# Mutating a nanobody against a Bacillales putative transcriptional regulator

The target is a putative transcriptional regulator from Bacillales.

Target sequence: MSAPAHKYDVFQAIADPTRRQLLELLGDQELSVTAISSHFPMTRTAVSKHLRILTEAGLLTERKVGRETRYRLKADPLLELKKWLEYYERFWENKLSALKRYVEAEDKAVEERGR

Starting nanobody, numbered sequentially along the chain: EVQLQASGGGLVQAGGSLRLSCAASGRTSSIKAMAWFRQAPGKEREFVTAILGLTGLRSYTDSVKGRFTISRDNAKNTVYLEMNSLKPEDTAVYYCATRVSRRGLYIETVEGLDYWGQGTQVTVSS

Predicted starting complex, target first:
Amino acid sequence: MSAPAHKYDVFQAIADPTRRQLLELLGDQELSVTAISSHFPMTRTAVSKHLRILTEAGLLTERKVGRETRYRLKADPLLELKKWLEYYERFWENKLSALKRYVEAEDKAVEERGR
Amino acid sequence: EVQLQASGGGLVQAGGSLRLSCAASGRTSSIKAMAWFRQAPGKEREFVTAILGLTGLRSYTDSVKGRFTISRDNAKNTVYLEMNSLKPEDTAVYYCATRVSRRGLYIETVEGLDYWGQGTQVTVSS
Repeated sequence: MSAPAHKYDVFQAIADPTRRQLLELLGDQELSVTAISSHFPMTRTAVSKHLRILTEAGLLTERKVGRETRYRLKADPLLELKKWLEYYERFWENKLSALKRYVEAEDKAVEERGR
Repeated sequence: EVQLQASGGGLVQAGGSLRLSCAASGRTSSIKAMAWFRQAPGKEREFVTAILGLTGLRSYTDSVKGRFTISRDNAKNTVYLEMNSLKPEDTAVYYCATRVSRRGLYIETVEGLDYWGQGTQVTVSS
């Protein structure tokens, strides 16, 4: 089952460093264009263009509050990125990850014996 | 848990410069942002500057823009605050803080930060 196509895919939307900064700034908060713009050395119009691209990729939701529009991160499309990276995850599996899992199991076993 | 050690404060004449350091230890991989706040005598702790952990986006309160610069050294888990053109109004205890798990709160508020250092005194004489 296919979802409706967005004008921009998620990979295209996040390729730009400014858009990655916008997403991090928003995090789990909701901000107006004015509040967002104060963090960037560009025009309000330029910031709005970035926000439109992110919205068209499904990465933002808009909510009108009085005369202003506020933006919030919509993380659903990031799942596509997560799935894409999971295919390649085997290239980052290493002995430190296995050691970490072993140490955590040992700490649990020690805690249980100390009861 | 994240522990923070701030240093570099001192006495300086107006127009002078200081560089503060904030070294983070503990579970530093979970840090989402690092910030500097300050508290002058008889006043509430106020936001000075922050740097976001993922992208390095910086923000500054208006009164320090152009005079203060935040930077970081990820290898040392340390952020720096370069303070130039210091004014007597900059006199305060400067605190570094980190955001790790706070949700829905803006990093420019005290409530938006999880862990705090003990602070370092900056005194700017006229």

All structures and binding outcomes here come from computation, not measurement.

## R to K at position 102, R to S at position 103

In the binder's CDR3, R102 grazes target D28, while R103 rests against it and forms a salt bridge. What happens with lysine and serine in their places?

Result: The pair is expected to reduce affinity, so the starting design remains the template. No reliable binding pose emerges. Removing a positive charge near the acidic D28 may contribute, though the two mutations cannot be separated.

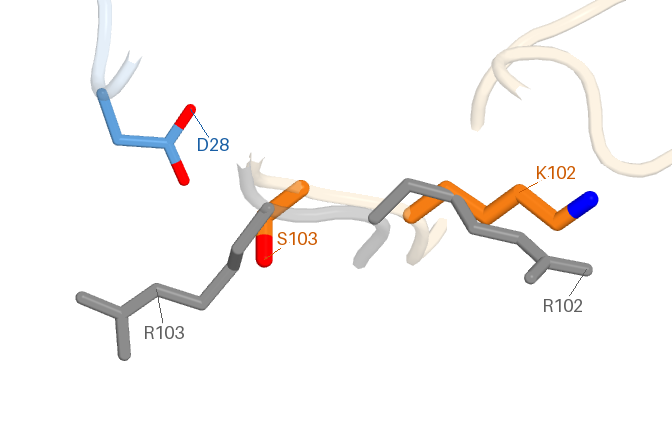
R to K at position 102 and R to S at position 103 near target D28, with old side chains gray, new ones orange and the target blue. Only one of the repeated predictions is pictured each time, with dashes for its possible hydrogen bonds; the description keeps to bonds found in a majority of the models.

## T to Q at position 55, R to N at position 103

Binder T55, in CDR2, nestles against target helix residues R20, Q21 and E24, hydrogen bonding to E24 through both backbone and side chain. Can two amides stand in for it and the salt-bridging R103?

Result: This variant is expected to reduce affinity sharply and is dropped. Its placement on the target is uncertain. Glutamine may be too long for threonine's niche, and the charge at 103 is gone too.

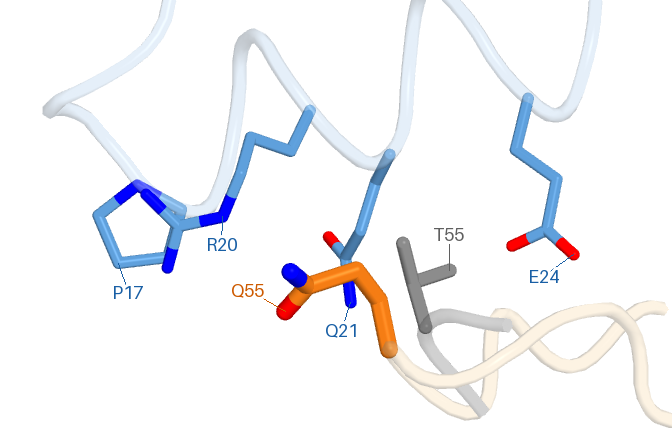
T to Q at position 55, overlaid on the template's pose, with target P17, R20, Q21 and E24.

## Y to R at position 106, E to T at position 108

In CDR3, Y106 lies against target Q29 and L31 and hydrogen bonds to target H39, which binder E108 only brushes. How does a more positive loop fare?

Result: Together the mutations are expected to enhance affinity, and this becomes the template. R106 keeps only the L31 contact, and T108 still skims H39. Elsewhere, binder S59 gains a hydrogen bond to H39, while binder R99 loses its salt bridge to target D28. The new bond may help, as may the charge shift, since the target site carries the acidic E24 and D28.

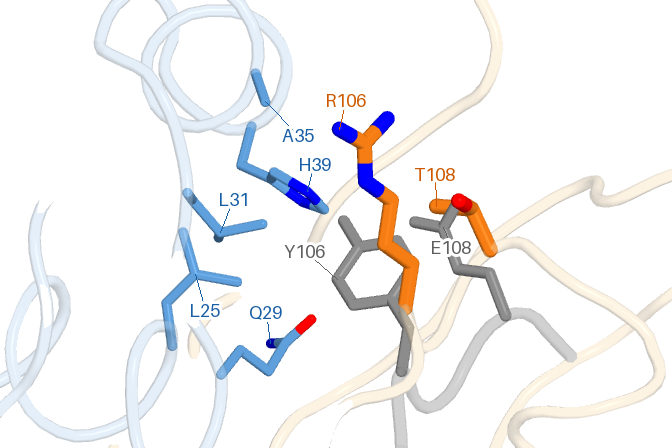
Y to R at position 106 and E to T at position 108, with target L25, Q29, L31, A35 and H39.

## R to K at position 103, L to Y at position 113

Binder R103 still pairs with target D28, whereas L113, further along CDR3, has no consistent target contact. What do lysine and tyrosine bring?

Result: The variant is expected to enhance affinity, and both mutations join the template. K103 only grazes D28, and Y113 makes no lasting contact. The contacts don't explain the gain, but they suggest that this salt bridge is dispensable.

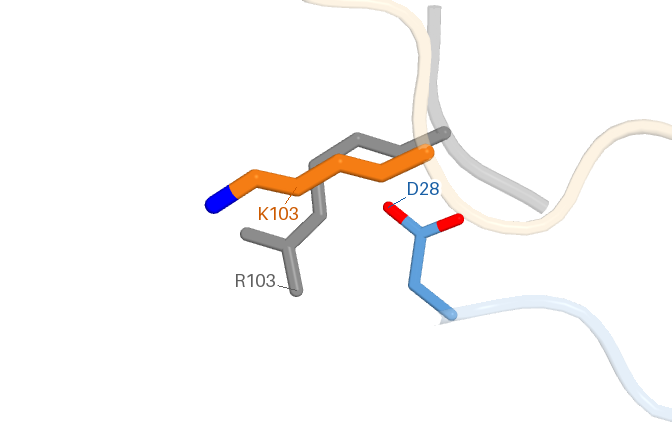
R to K at position 103, beside target D28.

## L to T at position 57, K to R at position 103

Binder L57, in CDR2, sits against target Q21, L25 and F40, while K103 lightly touches D28. What if the leucine becomes threonine and the arginine returns?

Result: Affinity is expected to be greatly reduced, and the template stands. T57 reaches Q21 and F40 but loses L25, and R103 does not recover its salt bridge. A smaller, more polar residue probably covers this hydrophobic patch poorly, though the arginine may share the blame.

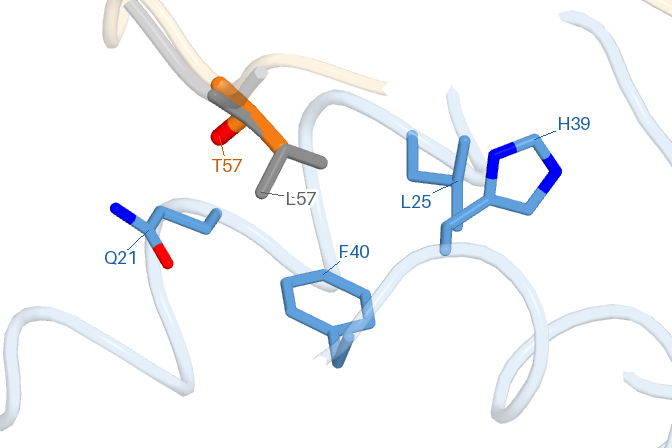
L to T at position 57, with target Q21, L25, H39 and F40.

## T to D at position 55

Binder T55 touches target R20 and Q21 and hydrogen bonds to E24. Does an acid suit a spot beside both an arginine and a glutamate?

Result: This single mutation is expected to reduce affinity severely and is discarded. There is no dependable pose to inspect. Aspartate likely repels E24, and it lacks the hydroxyl that threonine offers that carboxylate.

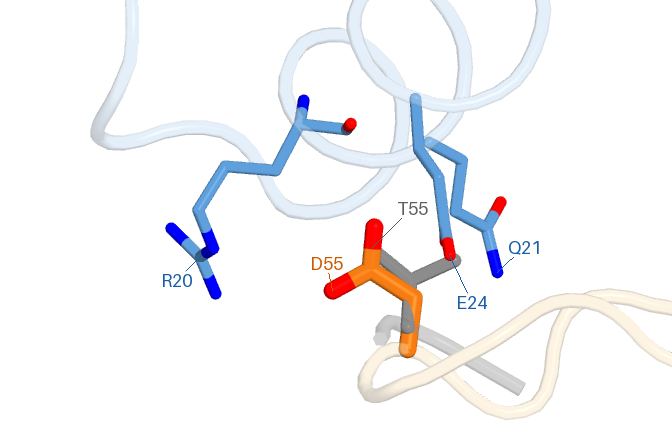
T to D at position 55, overlaid on the template's pose, with target R20, Q21 and E24.

## L to Y at position 54, T to A at position 55

Binder L54 leans on target E24 and, like its neighbor T55, gives it a backbone hydrogen bond. What comes of enlarging one side chain and trimming the other?

Result: The combination is expected to reduce affinity and is not kept. Both backbone bonds survive, and A55 still touches target R20 and Q21, adding a backbone bond to Q21. However, E24 loses its packing against binder positions 52, 54 and 55, plus its bonds to the threonine hydroxyl and binder G53. The loop's grip on the glutamate appears to loosen.

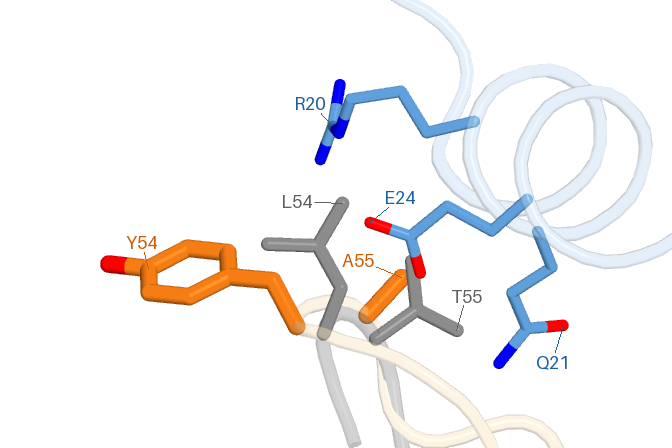
L to Y at position 54 and T to A at position 55, with target R20, Q21 and E24.

## L to F at position 54, L to P at position 105

Binder L54 helps enclose target E24, while L105 in CDR3 has only a glancing contact with target Q29. How do phenylalanine and proline compare?

Result: They are expected to reduce affinity substantially, leaving the template unchanged. The variant cannot be placed with confidence. An aromatic ring might crowd the loop around E24, or proline might distort CDR3.

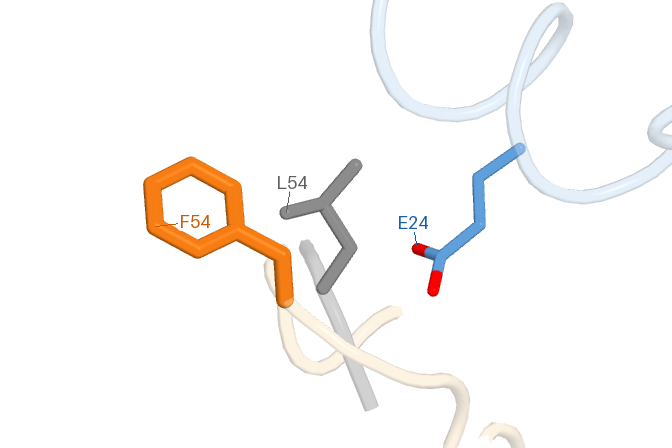
L to F at position 54, overlaid on the template's pose, with target E24.

## K to L at position 32

Binder K32, in CDR1, just reaches target E24. Does its positive charge matter?

Result: Affinity is expected to stay about the same, and the template keeps lysine. L32 also grazes E24, while target D28 gains packing from binder R102 and a backbone hydrogen bond from binder K103. Either the charge adds little or these contacts may offset its loss.

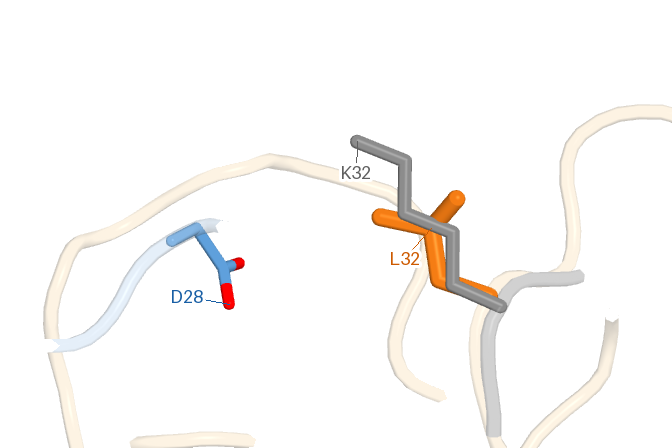
K to L at position 32, with target D28.

## L to I at position 54, L to Y at position 57

Of these two CDR2 leucines, L54 contacts target E24 and L57 covers target Q21, L25 and F40. Can differently shaped side chains do the same jobs?

Result: The swap is expected to reduce affinity strongly and is set aside. No trustworthy pose is found. Tyrosine may be too bulky for the patch, and isoleucine's branch near the backbone may strain the loop.

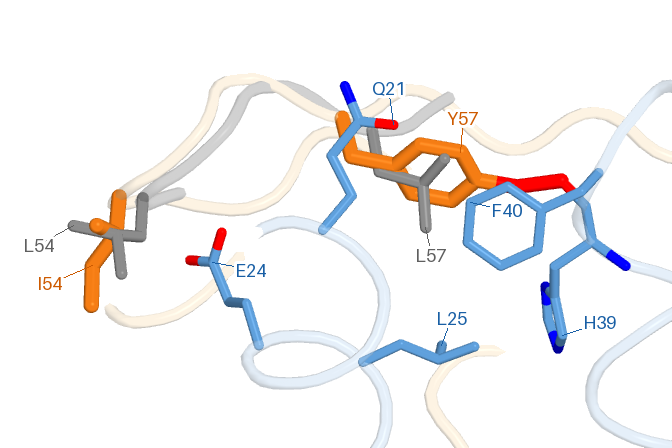
L to I at position 54 and L to Y at position 57, with target Q21, E24, L25, H39 and F40.

## L to I at position 52, T to N at position 55

Binder L52, also in CDR2, presses against target E24 and L25, while T55 hydrogen bonds to E24. What follows from keeping one hydrophobic and the other polar, but changing their shapes?

Result: Greatly reduced affinity is expected, so neither mutation is retained. The binding pose is unresolved. Shape seems to matter here as well as polarity, although either mutation could be responsible.

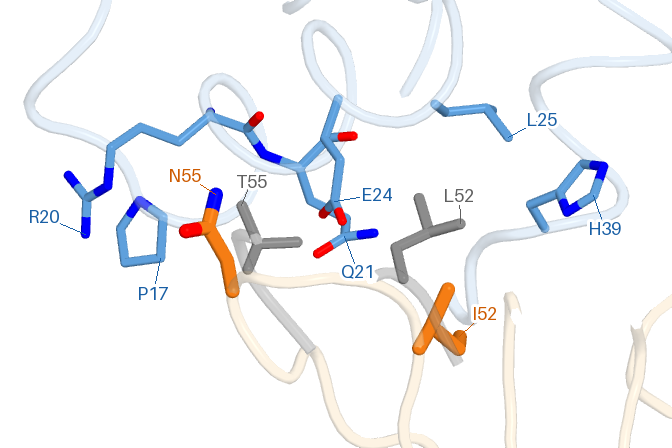
L to I at position 52 and T to N at position 55, with target residues including R20, Q21, E24 and L25.

## M to T at position 34

Binder M34, in CDR1, makes no regular contact with the target. Does a smaller, polar residue make a difference?

Result: The mutation is expected to leave affinity essentially unchanged, and the template keeps methionine. T34 has no steady contact either, which probably explains the indifference.

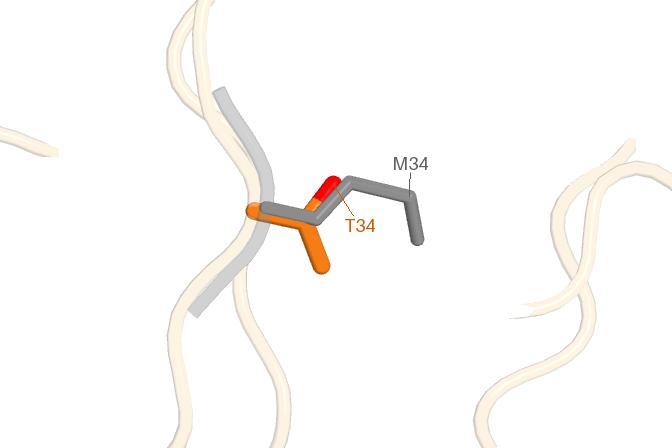
M to T at position 34, with no target residue close enough to draw.

## S to A at position 59

Binder S59, in CDR2, touches target H39 and hydrogen bonds to it. What happens without its hydroxyl?

Result: Alanine is expected to reduce affinity, so serine stays. A59 still meets H39, but the hydrogen bond disappears, as does the contact between binder I107 and H39. A new bond from binder K65 to the backbone of target S38 apparently fails to compensate.

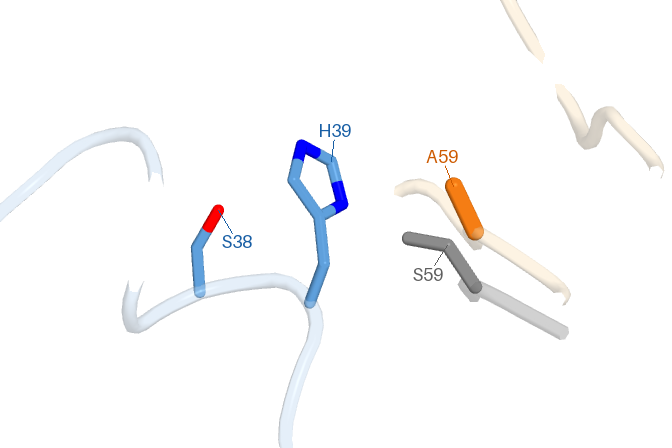
S to A at position 59, with target S38 and H39.

## K to P at position 32

Binder K32 has only a marginal contact with target E24. How does CDR1 respond to proline?

Result: This change is expected to reduce affinity and is not adopted. P32 still grazes E24. Binder K65 gains a bond to the backbone of target S38, and binder L105 and R106 gain contacts with target Q29. These contacts don't account for the decline. Since leucine is tolerated here, proline's backbone constraint is a plausible cause.

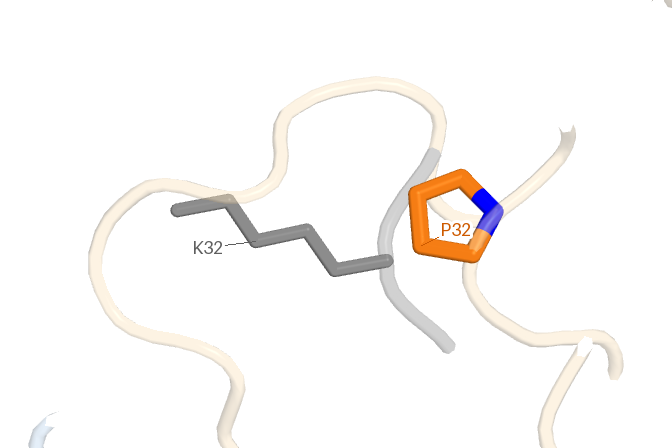
K to P at position 32, with no target residue near enough to show.

## R to M at position 106, I to T at position 107

In CDR3, R106 rests on target L31, while I107 contacts target L25 and H39 and makes a backbone hydrogen bond to Q29. What do methionine and threonine do here?

Result: The pair is expected to reduce affinity markedly, and the template holds. M106 only skims Q29 and L31, T107 hardly reaches Q29, and binder S59 loses its bond to H39. Losing isoleucine's hydrophobic bulk, arginine's charge or both may loosen this side of the interface.

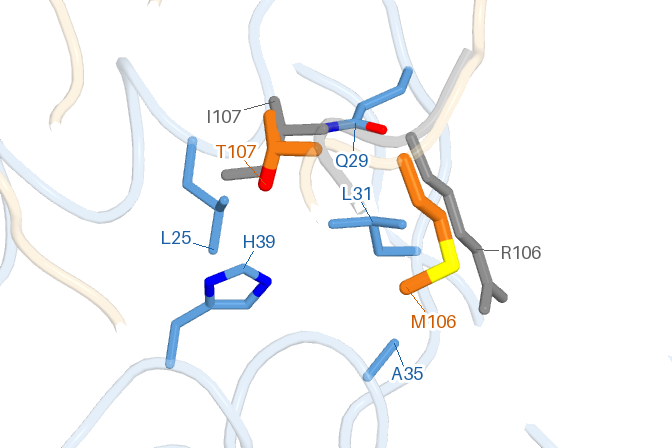
R to M at position 106 and I to T at position 107, with target L25, Q29, L31, A35 and H39.

## G to A at position 53

Binder G53, in CDR2, hydrogen bonds to target E24 through its backbone. What does adding a methyl group do?

Result: Alanine is expected to enhance affinity and enters the template. A53 makes the same backbone bond, so the contacts offer no direct explanation. Being less flexible than glycine, it may steady the loop around E24.

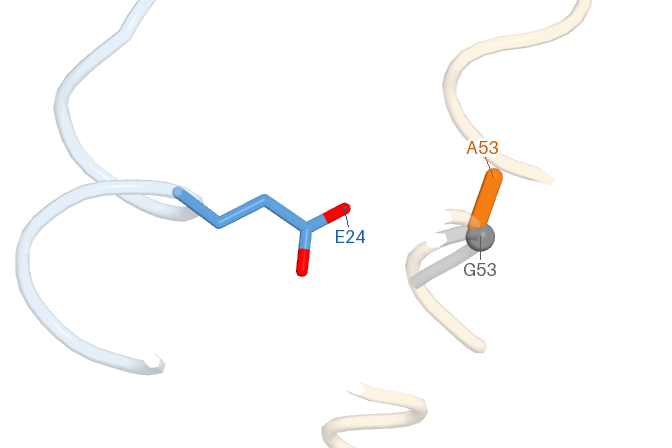
G to A at position 53, beside target E24.

## The final design

The best design combines G to A at position 53, R to K at position 103, Y to R at position 106, E to T at position 108 and L to Y at position 113. Together they are expected to enhance affinity greatly over the start, though confidence in the modelled interface is only moderate.

Final sequence: EVQLQASGGGLVQAGGSLRLSCAASGRTSSIKAMAWFRQAPGKEREFVTAILALTGLRSYTDSVKGRFTISRDNAKNTVYLEMNSLKPEDTAVYYCATRVSRKGLRITTVEGYDYWGQGTQVTVSS

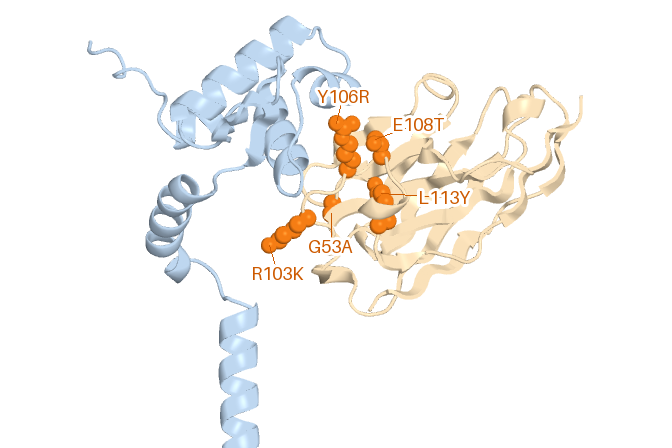
The final complex, with the target pale blue, the binder pale orange and side chains that differ from the start as orange spheres.

## What this target wants from a binder

The predictions favor a CDR2 that cups target E24 with the backbone of positions 53 to 55 and the hydroxyl of T55. Alanine is preferred to glycine at 53. Leucines at 52, 54 and 57 supply the packing, with L57 covering target L25 and F40, although each is only ever changed alongside another mutation.

Around target H39, they favor a small hydrogen-bonding serine at binder position 59 and probably a hydrophobic isoleucine at 107, with R106 against target L31. Target D28 needs no salt bridge from position 103. In the final model it pairs with binder K32, and its backbone bonds to binder R99 and G104.

The predictions argue against an acid at binder position 55, losing the hydroxyl at 59 and proline at 32. Paired mutations also caution against other replacements for T55, aromatic rings at 54 or 57, threonine at 57 or 107, and proline at 105.